Researcher: The surface this nanobody covers is mostly helical, edged by loops and a little strand, on a TlpA family protein disulfide reductase from Bacteroidota.

The target sequence is: MKKLFFIALLSTFMGFSFAQQAPVAGPAIGEKAPELAFQNPEGKIIKLSDLKGKVVLIDFWAAWCRPCRMENPNVVKAYNKFHSKGFEVFSVSLDGDKASWINAIQADGLIWPYHVSDLMKWQSKAAAIYGVRSIPHTVLVGKDGRIIAKNLRGPALEQALEQIFK

The starting nanobody is: QVQLVESGGGLVQAGGSLRLSCAASGFTFSKANFHWYRQAPGKEREWVAAIFSKNGRTHYADSVKGRFTISRDNAKNTVYLQMNSLKPEDTAVYYCNVQIPRTATDYEKYWGQGTQVTVSS

Structure prediction before any mutation:
């Protein structure tokens, strides 16, 4: 009687363990970048697949994220240097407030047109799809739509782009 | 003391126009970015438009684009929302918003009291 009850509790606990599995891991290097289709600040749907044929930096950030804001000048520098060679930035914001998001885009000079968010902070569907658990988080996508690298920051981003566009 | 005071709301027939004003004081107006929001009964507050201090760029929600125009008058410390071709769906309390930076990532957010816009069929 007590041993059978204990086995039932273990089965229930194993059920809880399966229900509490870690979020799905993001795509691996070499895999096709999963589609992202979310609203820009004006409410228009912008799709990652619209940038196929470009080298794309997917940049997960937020206005409230100090390290993200400190990295943004490096992304702007890379954009200015390589955009004419076929480099694009696809920014995914984990903001919950549209005014804060728009103000930060302006303040940091994020001049590219591809800015998306579902305004759900850490409940972001985009973050879930890419397995993003901390920001800043970046994914570099090649012209064929496959992931080349992750989390290139500072000089590493420009160095990688120099190799790609040499 | 930061203050934002909206005015210019009222009752208007569909297809009509209104101009909202937001008089601002207590901070350097010419350096601030302004936003209009609206809140219909039973709904969450919805962003409508923005005007930046630098370069005067404007942004609009798709639902109002082409019908609403945000502008600013630095001499009068006033932000405007010109609302044309009004629809019953535009019925809401309209709020002026400013976010004044404390740091690069931390902002003080200020709201006006709101002004009611009612669009009848």
């Amino acid at each position: 009687m007590k041993k059978l009850f204990f086995i039932a509790l273990l089965s229930t606990f194993m059920g809880f363990s399966f229900a509490q599995q870690a979020p799905v891991a993001g795509p691996a290097i070499g895999e096709k970048a999963p589609e992202l289709a979310f609203q820009n600040p004006e409410g228009k749907i912008i799709k990652l697949s619209d940038l196929k044929g470009k080298v794309v930096l997917i940049d997960f950030w937020a206005a409230w994220c100090r390290p993200c804001r400190m990295e943004n000048p490096n992304v702007v520098k890379a954009y200015n240097k390589f955009h004419s060679k076929g480099f694009e930035v696809f920014s995914v914001s984990l903001d919950g407030d549209k005014a804060s998001w728009i103000n930060a885009i302006q303040a940091d000079g994020l001049i590219w047109p591809y800015h998306v968010s579902d305004l759900m902070k850490w409940q972001s569907k985009a973050a879930a799809i890419y397995g993003v658990r901390s920001i800043p988080h970046t994914v570099l996508v090649g012209k064929d739509g496959r992931i080349i690298a992750k989390n290139l920051r500072g000089p590493a981003l420009e160095q990688a782009l120099e190799q790609i566009f040499k | 003391q930061v203050q934002l005071v909206e005015s210019g709301g009222g009752l208007v027939q569909a297809g009509g126009s209104l101009r909202l004003s937001c008089a601002a004081s207590g901070f350097t107006f010419s350096k601030a970015n302004f936003h209009w929001y609206r809140q219909a009964p039973g709904k969450e507050r919805e962003w409508v438009a923005a005007i930046f201090s630098k370069n005067g760029r404007t942004h609009y929600a798709d639902s109002v684009k082409g019908r609403f125009t945000i502008s600013r008058d630095n001499a009068k410390n006033t932000v405007y929302l010109q609302m044309n071709s009004l629809k019953p769906e535009d019925t809401a309390v309209y709020y002026c918003n400013v976010q004044i930076p404390r740091t690069a990532t931390d902002y003080e957010k200020y709201w006006g009291q709101g002004t009611q816009v009612t669009v009848s069929s």

Modeller: All structures and binding effects here are computed, not measured. Numbering runs sequentially along each chain, not by an antibody scheme. The binder's CDRs and framework surround the target stretch from Asp97 to Gln106, also reaching target Glu42, Trp64, Arg66 and Arg69.

Researcher: What do p.Gln99Asn and p.Thr105Asp do together in CDR3?

Modeller: They are predicted to diminish binding greatly. Binder Gln99 hydrogen-bonds to target Asp97 and Ser100, while binder Thr105 rests against target Trp64, Arg66 and Arg69. The variant has no reliable pose, and neither mutation can be blamed alone.

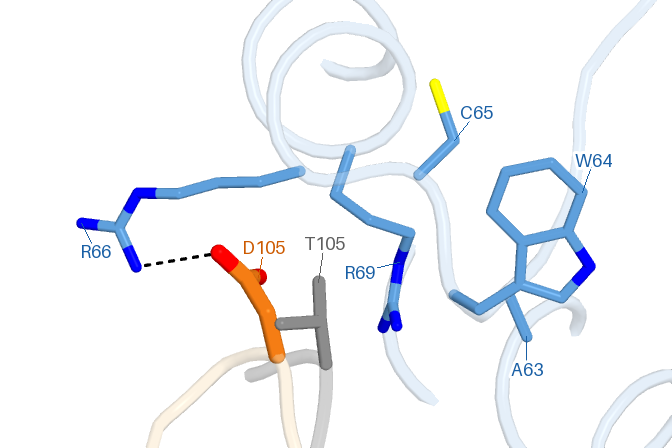
Mutation p.Thr105Asp, with the old side chain gray, the new one orange, and target residues including Trp64, Arg66 and Arg69 blue. Only one of the repeated predictions is pictured each time, with dashes for its possible hydrogen bonds; the text follows the consensus of the predictions, so the two can differ.

Researcher: And p.Asn33Leu in CDR1?

Modeller: By the model, it is far less likely to bind. Asparagine hydrogen-bonds to target Asn103, which leucine's side chain cannot do. That may matter in this design, but the variant's placement is too uncertain to tell.

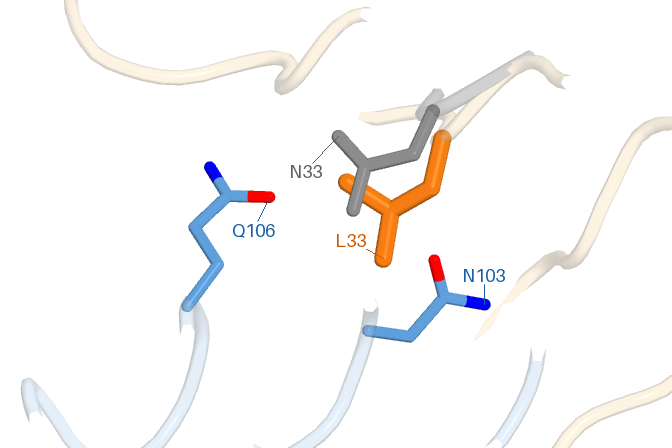
Mutation p.Asn33Leu beside target Asn103 and Gln106.

Researcher: What about p.Lys54Asp in CDR2 with p.Thr105Pro?

Modeller: Predicted binding diminishes sharply. Binder Lys54 only grazes target Gln106, while Thr105 lies against the target's Trp64 patch. No dependable pose emerges; either charge reversal or a stiffened CDR3 could be responsible.

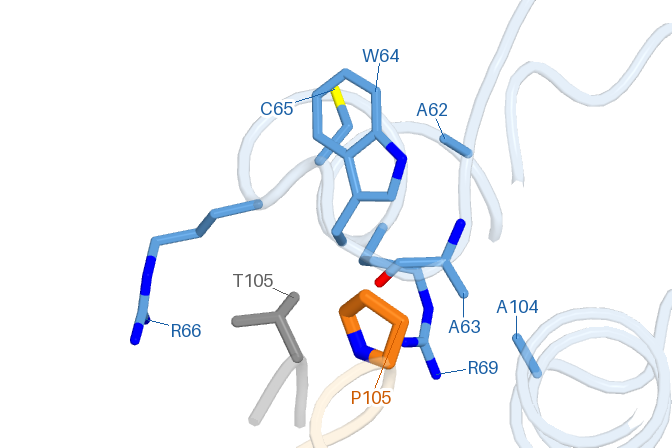
Mutation p.Thr105Pro, overlaid on the earlier pose, near target Trp64, Arg66 and Arg69.

Researcher: How does p.Tyr107Met in CDR3 fare?

Modeller: It is less likely to bind, by the model. The tyrosine hardly meets target Arg69 and the variant cannot be placed reliably, so contacts don't explain this.

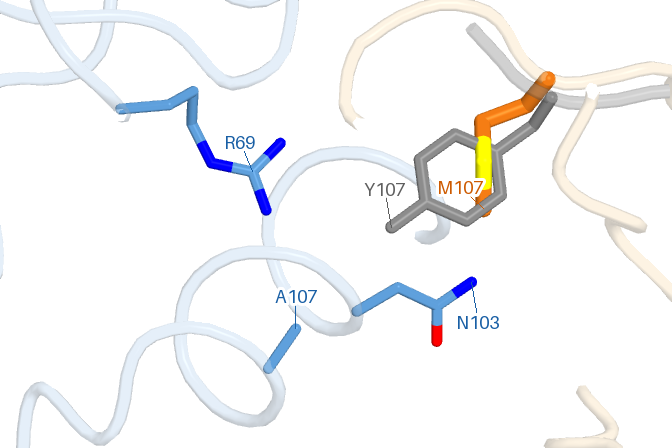
Mutation p.Tyr107Met with target Arg69, Asn103 and Ala107.

Researcher: And p.Phe52Tyr in CDR2?

Modeller: This step is predicted to diminish binding greatly. Phenylalanine sits against target Ile102 and Gln106. The new pose is uncertain, but an added hydroxyl may suit that partly nonpolar surface poorly.

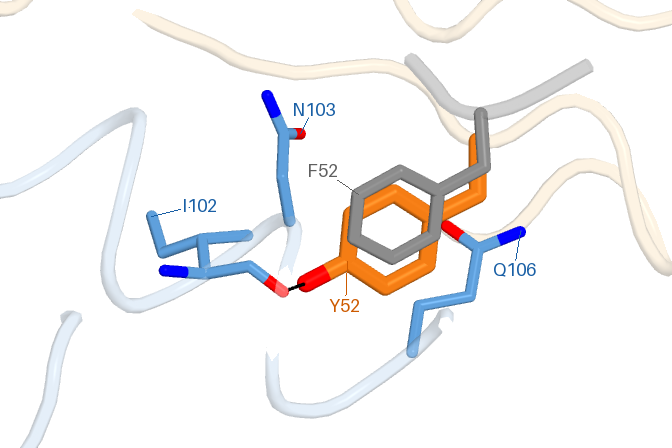
Mutation p.Phe52Tyr beside target Ile102 and Gln106.

Researcher: What about p.Gln99His?

Modeller: It is predicted to boost binding and enters the working design. Histidine keeps glutamine's packing against target Ala99 and Ser100 and its hydrogen bond to Ser100, but drops the bond to target Asp97. A flat ring may fit these small residues better.

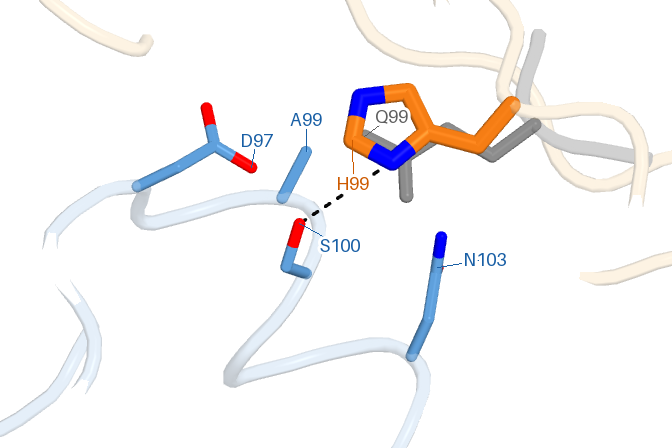
Mutation p.Gln99His with target Asp97, Ala99 and Ser100.

Researcher: And p.Lys109Arg in CDR3?

Modeller: The model makes it far less likely to bind. Lysine now only brushes target Asp97 and Ser100, and arginine yields no trustworthy pose. Charge is preserved, and the contacts leave the loss unexplained.

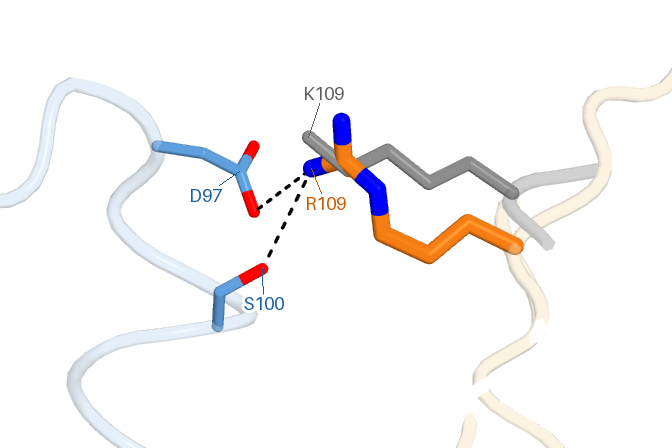
Mutation p.Lys109Arg near target Asp97 and Ser100.

Researcher: What comes of p.Phe52Leu with p.His59Arg, both in CDR2?

Modeller: The pair boosts predicted binding, and both join His99 in the working design. Leucine retains the packing against target Ile102 and Gln106. Where histidine scarcely reaches target Glu42, arginine forms a salt bridge and also leans on Ile102.

Binder Asn33, His99 and Tyr107 gain contacts with target Asn103, while binder Thr105 leaves target Trp64 and Arg66. The salt bridge plausibly helps, but this step cannot separate the mutations.

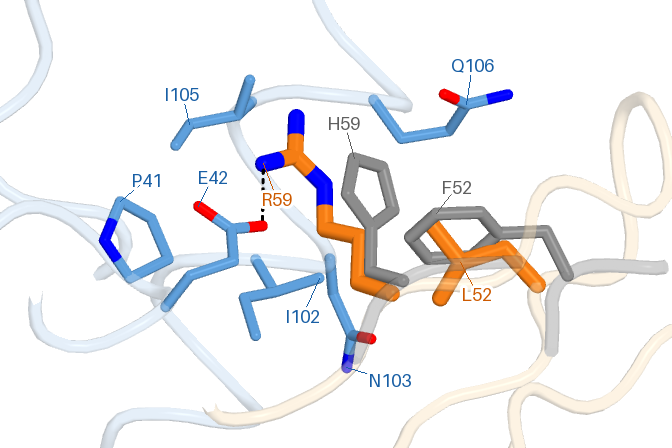
Mutations p.Phe52Leu and p.His59Arg with target Glu42, Ile102 and Gln106.

Researcher: And p.Asn97Gly, at the base of CDR3?

Modeller: It is far less likely to bind, by the model. Asparagine skims target Ala99; glycine makes no lasting contact. Binder Tyr37, in the framework, loses its packing and its hydrogen bonds to target Asp97 and the Ala99 backbone, although CDR3 regains target Trp64, Arg66 and Arg69. The asparagine may therefore help position Tyr37.

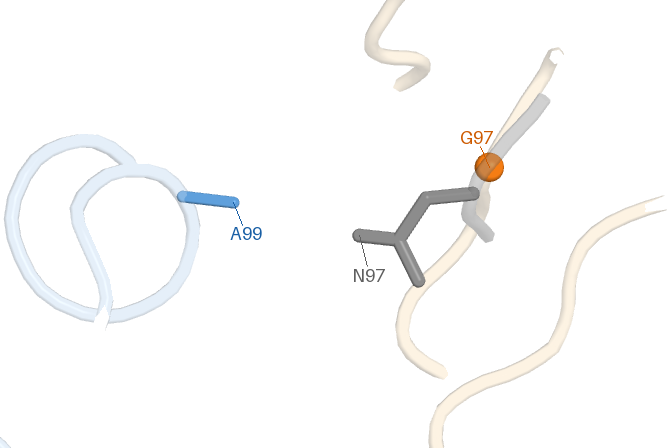
Mutation p.Asn97Gly near target Ala99.

Researcher: What does p.Lys109Arg do in this working design?

Modeller: It greatly diminishes predicted binding again. Here lysine forms a salt bridge with target Asp97 and a hydrogen bond to target Ser100. Arginine gives no settled pose; perhaps its broader tip fits poorly in both designs.

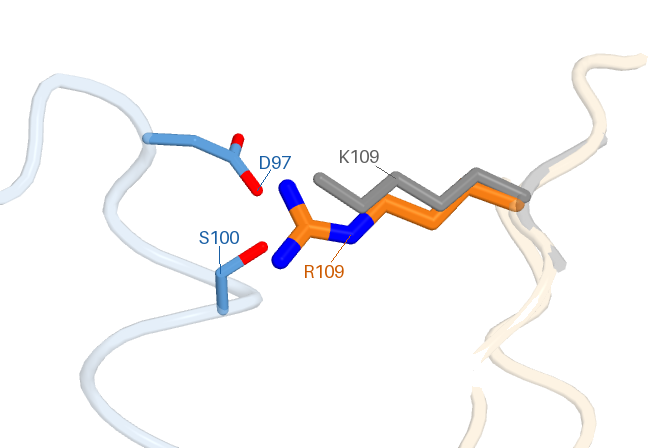
Mutation p.Lys109Arg, overlaid on the earlier pose, near target Asp97 and Ser100.

Researcher: And p.Arg59Asn?

Modeller: Binding is predicted to diminish. Arginine's salt bridge to target Glu42 and packing against target Ile102 fade to glancing contacts, and binder Asp62 stops packing against Glu42. This suggests that a long, positive side chain is useful here.

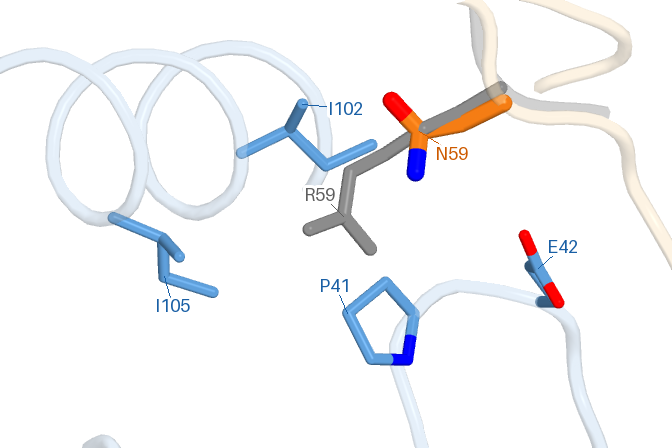
Mutation p.Arg59Asn with target Pro41, Glu42 and Ile102.

Researcher: How about p.Lys54Asp alone?

Modeller: By the model, binding is much less likely. Lysine only brushes target Gln106 and Ala107, and the variant has no reliable placement. Those contacts don't explain it, but the predicted harm needs no accompanying proline.

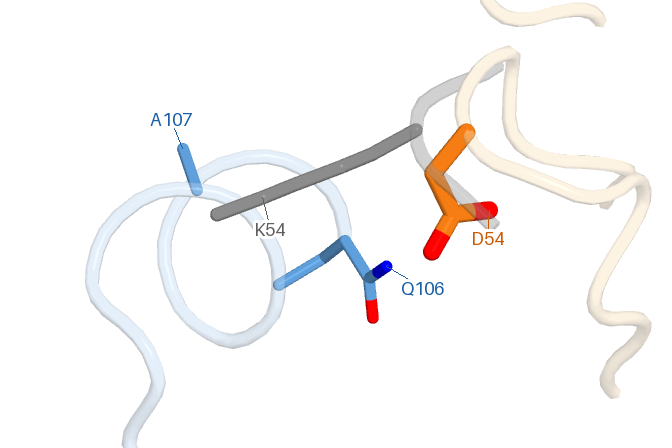
Mutation p.Lys54Asp, overlaid on the earlier pose, near target Gln106 and Ala107.

Researcher: And p.Tyr107Arg?

Modeller: It is predicted to diminish binding severely. Tyrosine now lies against target Asn103, whereas arginine leaves the pose unresolved. Taken with methionine, this suggests a preference for the aromatic ring, possibly to shape the loop.

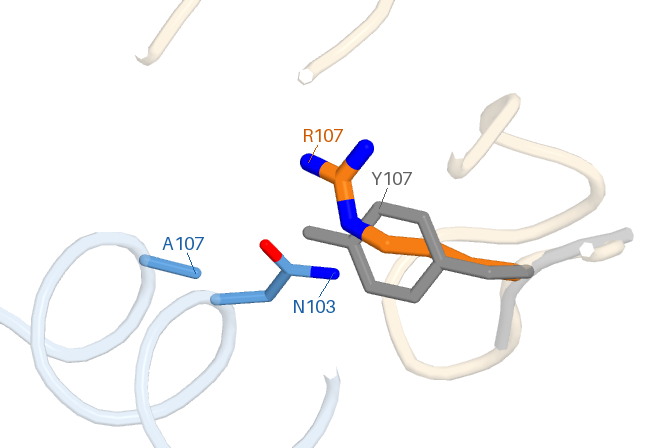
Mutation p.Tyr107Arg, overlaid on the earlier pose, near target Asn103 and Ala107.

Researcher: What about p.Asn97Trp?

Modeller: That variant is far less likely to bind, by the model. Asparagine's light touch on target Ala99 gives way to an uncertain pose. Tryptophan may crowd a space that glycine leaves unsupported.

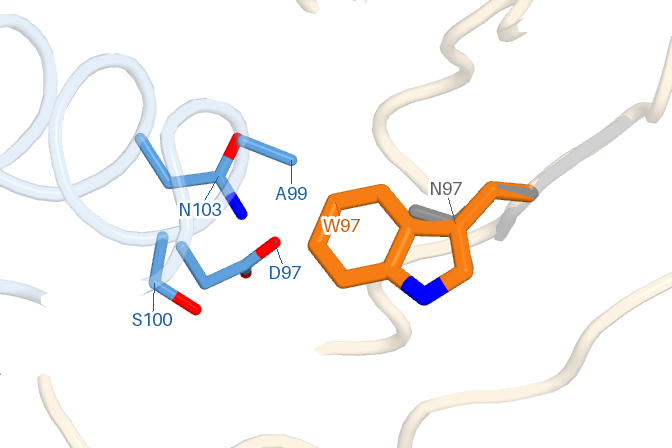
Mutation p.Asn97Trp, overlaid on the earlier pose, near target Asp97, Ala99 and Ser100.

Researcher: And p.Leu52Lys with p.Asn55Ser in CDR2?

Modeller: Together they sharply diminish predicted binding. Leucine covers target Ile102 and Gln106, and binder Asn55 hydrogen-bonds to that glutamine. With no dependable new pose, a charge beside isoleucine and serine's shorter reach are both possible causes.

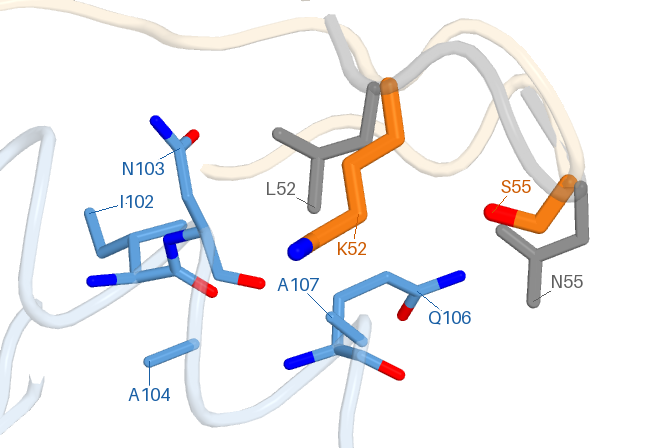
Mutations p.Leu52Lys and p.Asn55Ser, overlaid on the earlier pose, near target Ile102 and Gln106.

Researcher: How does p.Leu52Tyr fare?

Modeller: The model finds it far less likely to bind. Tyrosine keeps the packing against target Ile102 and Gln106 and adds a hydrogen bond to the Ile102 backbone, so the contacts don't explain the drop. Burying its hydroxyl may cost more than that bond repays, which would also fit p.Phe52Tyr.

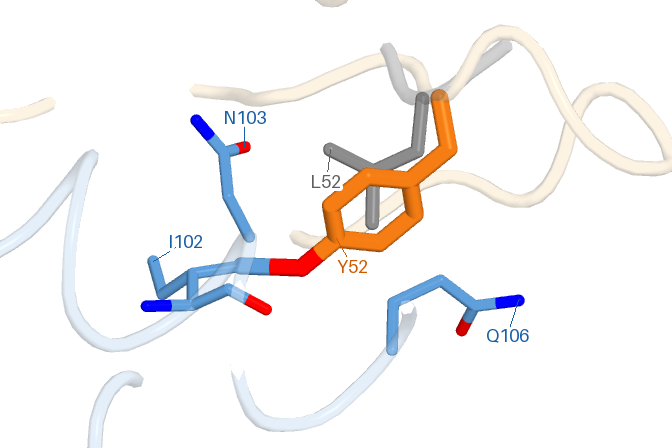
Mutation p.Leu52Tyr beside target Ile102 and Gln106.

Researcher: What does p.Asn33Leu do in this working design?

Modeller: Predicted binding is about unchanged, and asparagine stays. Leucine still rests against target Asn103 without the hydrogen bond; binder Arg59 loses its packing against target Ile102, and binder Tyr107 against Asn103. The same mutation's earlier cost apparently depends on the surrounding design.

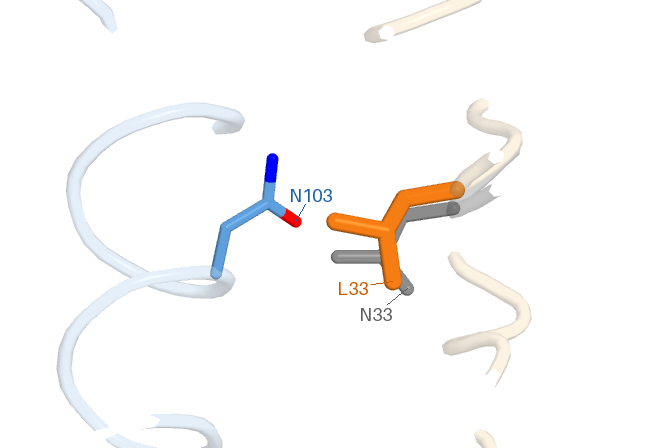
Mutation p.Asn33Leu beside target Asn103.

Researcher: And p.His99Leu?

Modeller: It is more likely to bind, by the model, and becomes the working design. Histidine at this stage touches target Ala99 and Asn103, hydrogen-bonding to the latter; leucine nestles against target Ala99 and Ser100. Binder Ala104 regains its backbone hydrogen bond to target Arg69, and binder Thr105 returns to target Trp64 and Arg66.

Binder Tyr107 leaves target Asn103, and binder Lys109 loses its bond to target Ser100. Fit seems to matter more than hydrogen bonding at binder position 99.

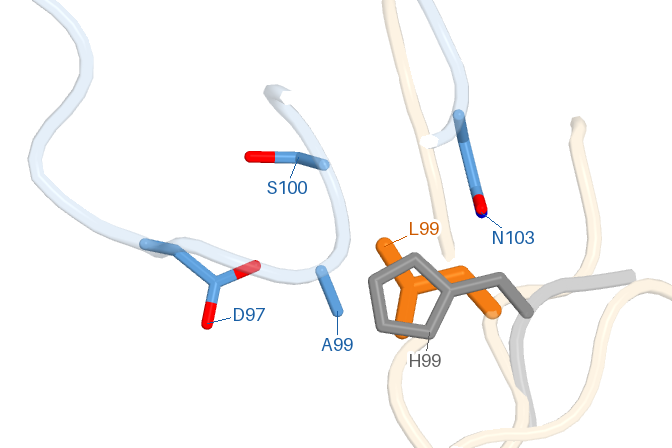
Mutation p.His99Leu with target Ala99, Ser100 and Asn103.

Researcher: Which design is best overall?

Modeller: The one carrying p.Phe52Leu, p.His59Arg and p.Gln99Leu, which the model makes far more likely to bind than the start.

Its sequence is: QVQLVESGGGLVQAGGSLRLSCAASGFTFSKANFHWYRQAPGKEREWVAAILSKNGRTRYADSVKGRFTISRDNAKNTVYLQMNSLKPEDTAVYYCNVLIPRTATDYEKYWGQGTQVTVSS

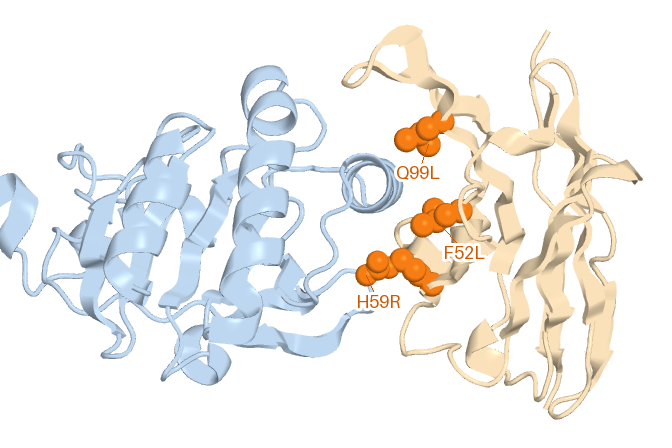
The final complex, with the target pale blue, the binder pale orange, and side chains that differ from the start as orange spheres.

Researcher: What does this target want from a binder?

Modeller: The predictions favor nonpolar packing along the target helix, with binder Leu99 against Ala99 and Ser100, and binder Leu52 against Ile102 and Gln106. Positive side chains meet the target's acids: binder Arg59 at Glu42, and binder Lys109 at Asp97.

Binder His35, Tyr37 and Trp47 supply rings that lie against the helix, while binder Asn33 and His35 hydrogen-bond to target Asn103. Contact between binder Thr105 and the target's Trp64 patch seems secondary, since it does not track the outcomes.

The predictions also favor keeping binder Lys54, Asn97 and Tyr107, despite their modest contacts. In the binder, they argue against tyrosine at 52, aspartate at 54, asparagine at 59, glycine or tryptophan at 97, methionine or arginine at 107, and even the charge-preserving arginine at 109.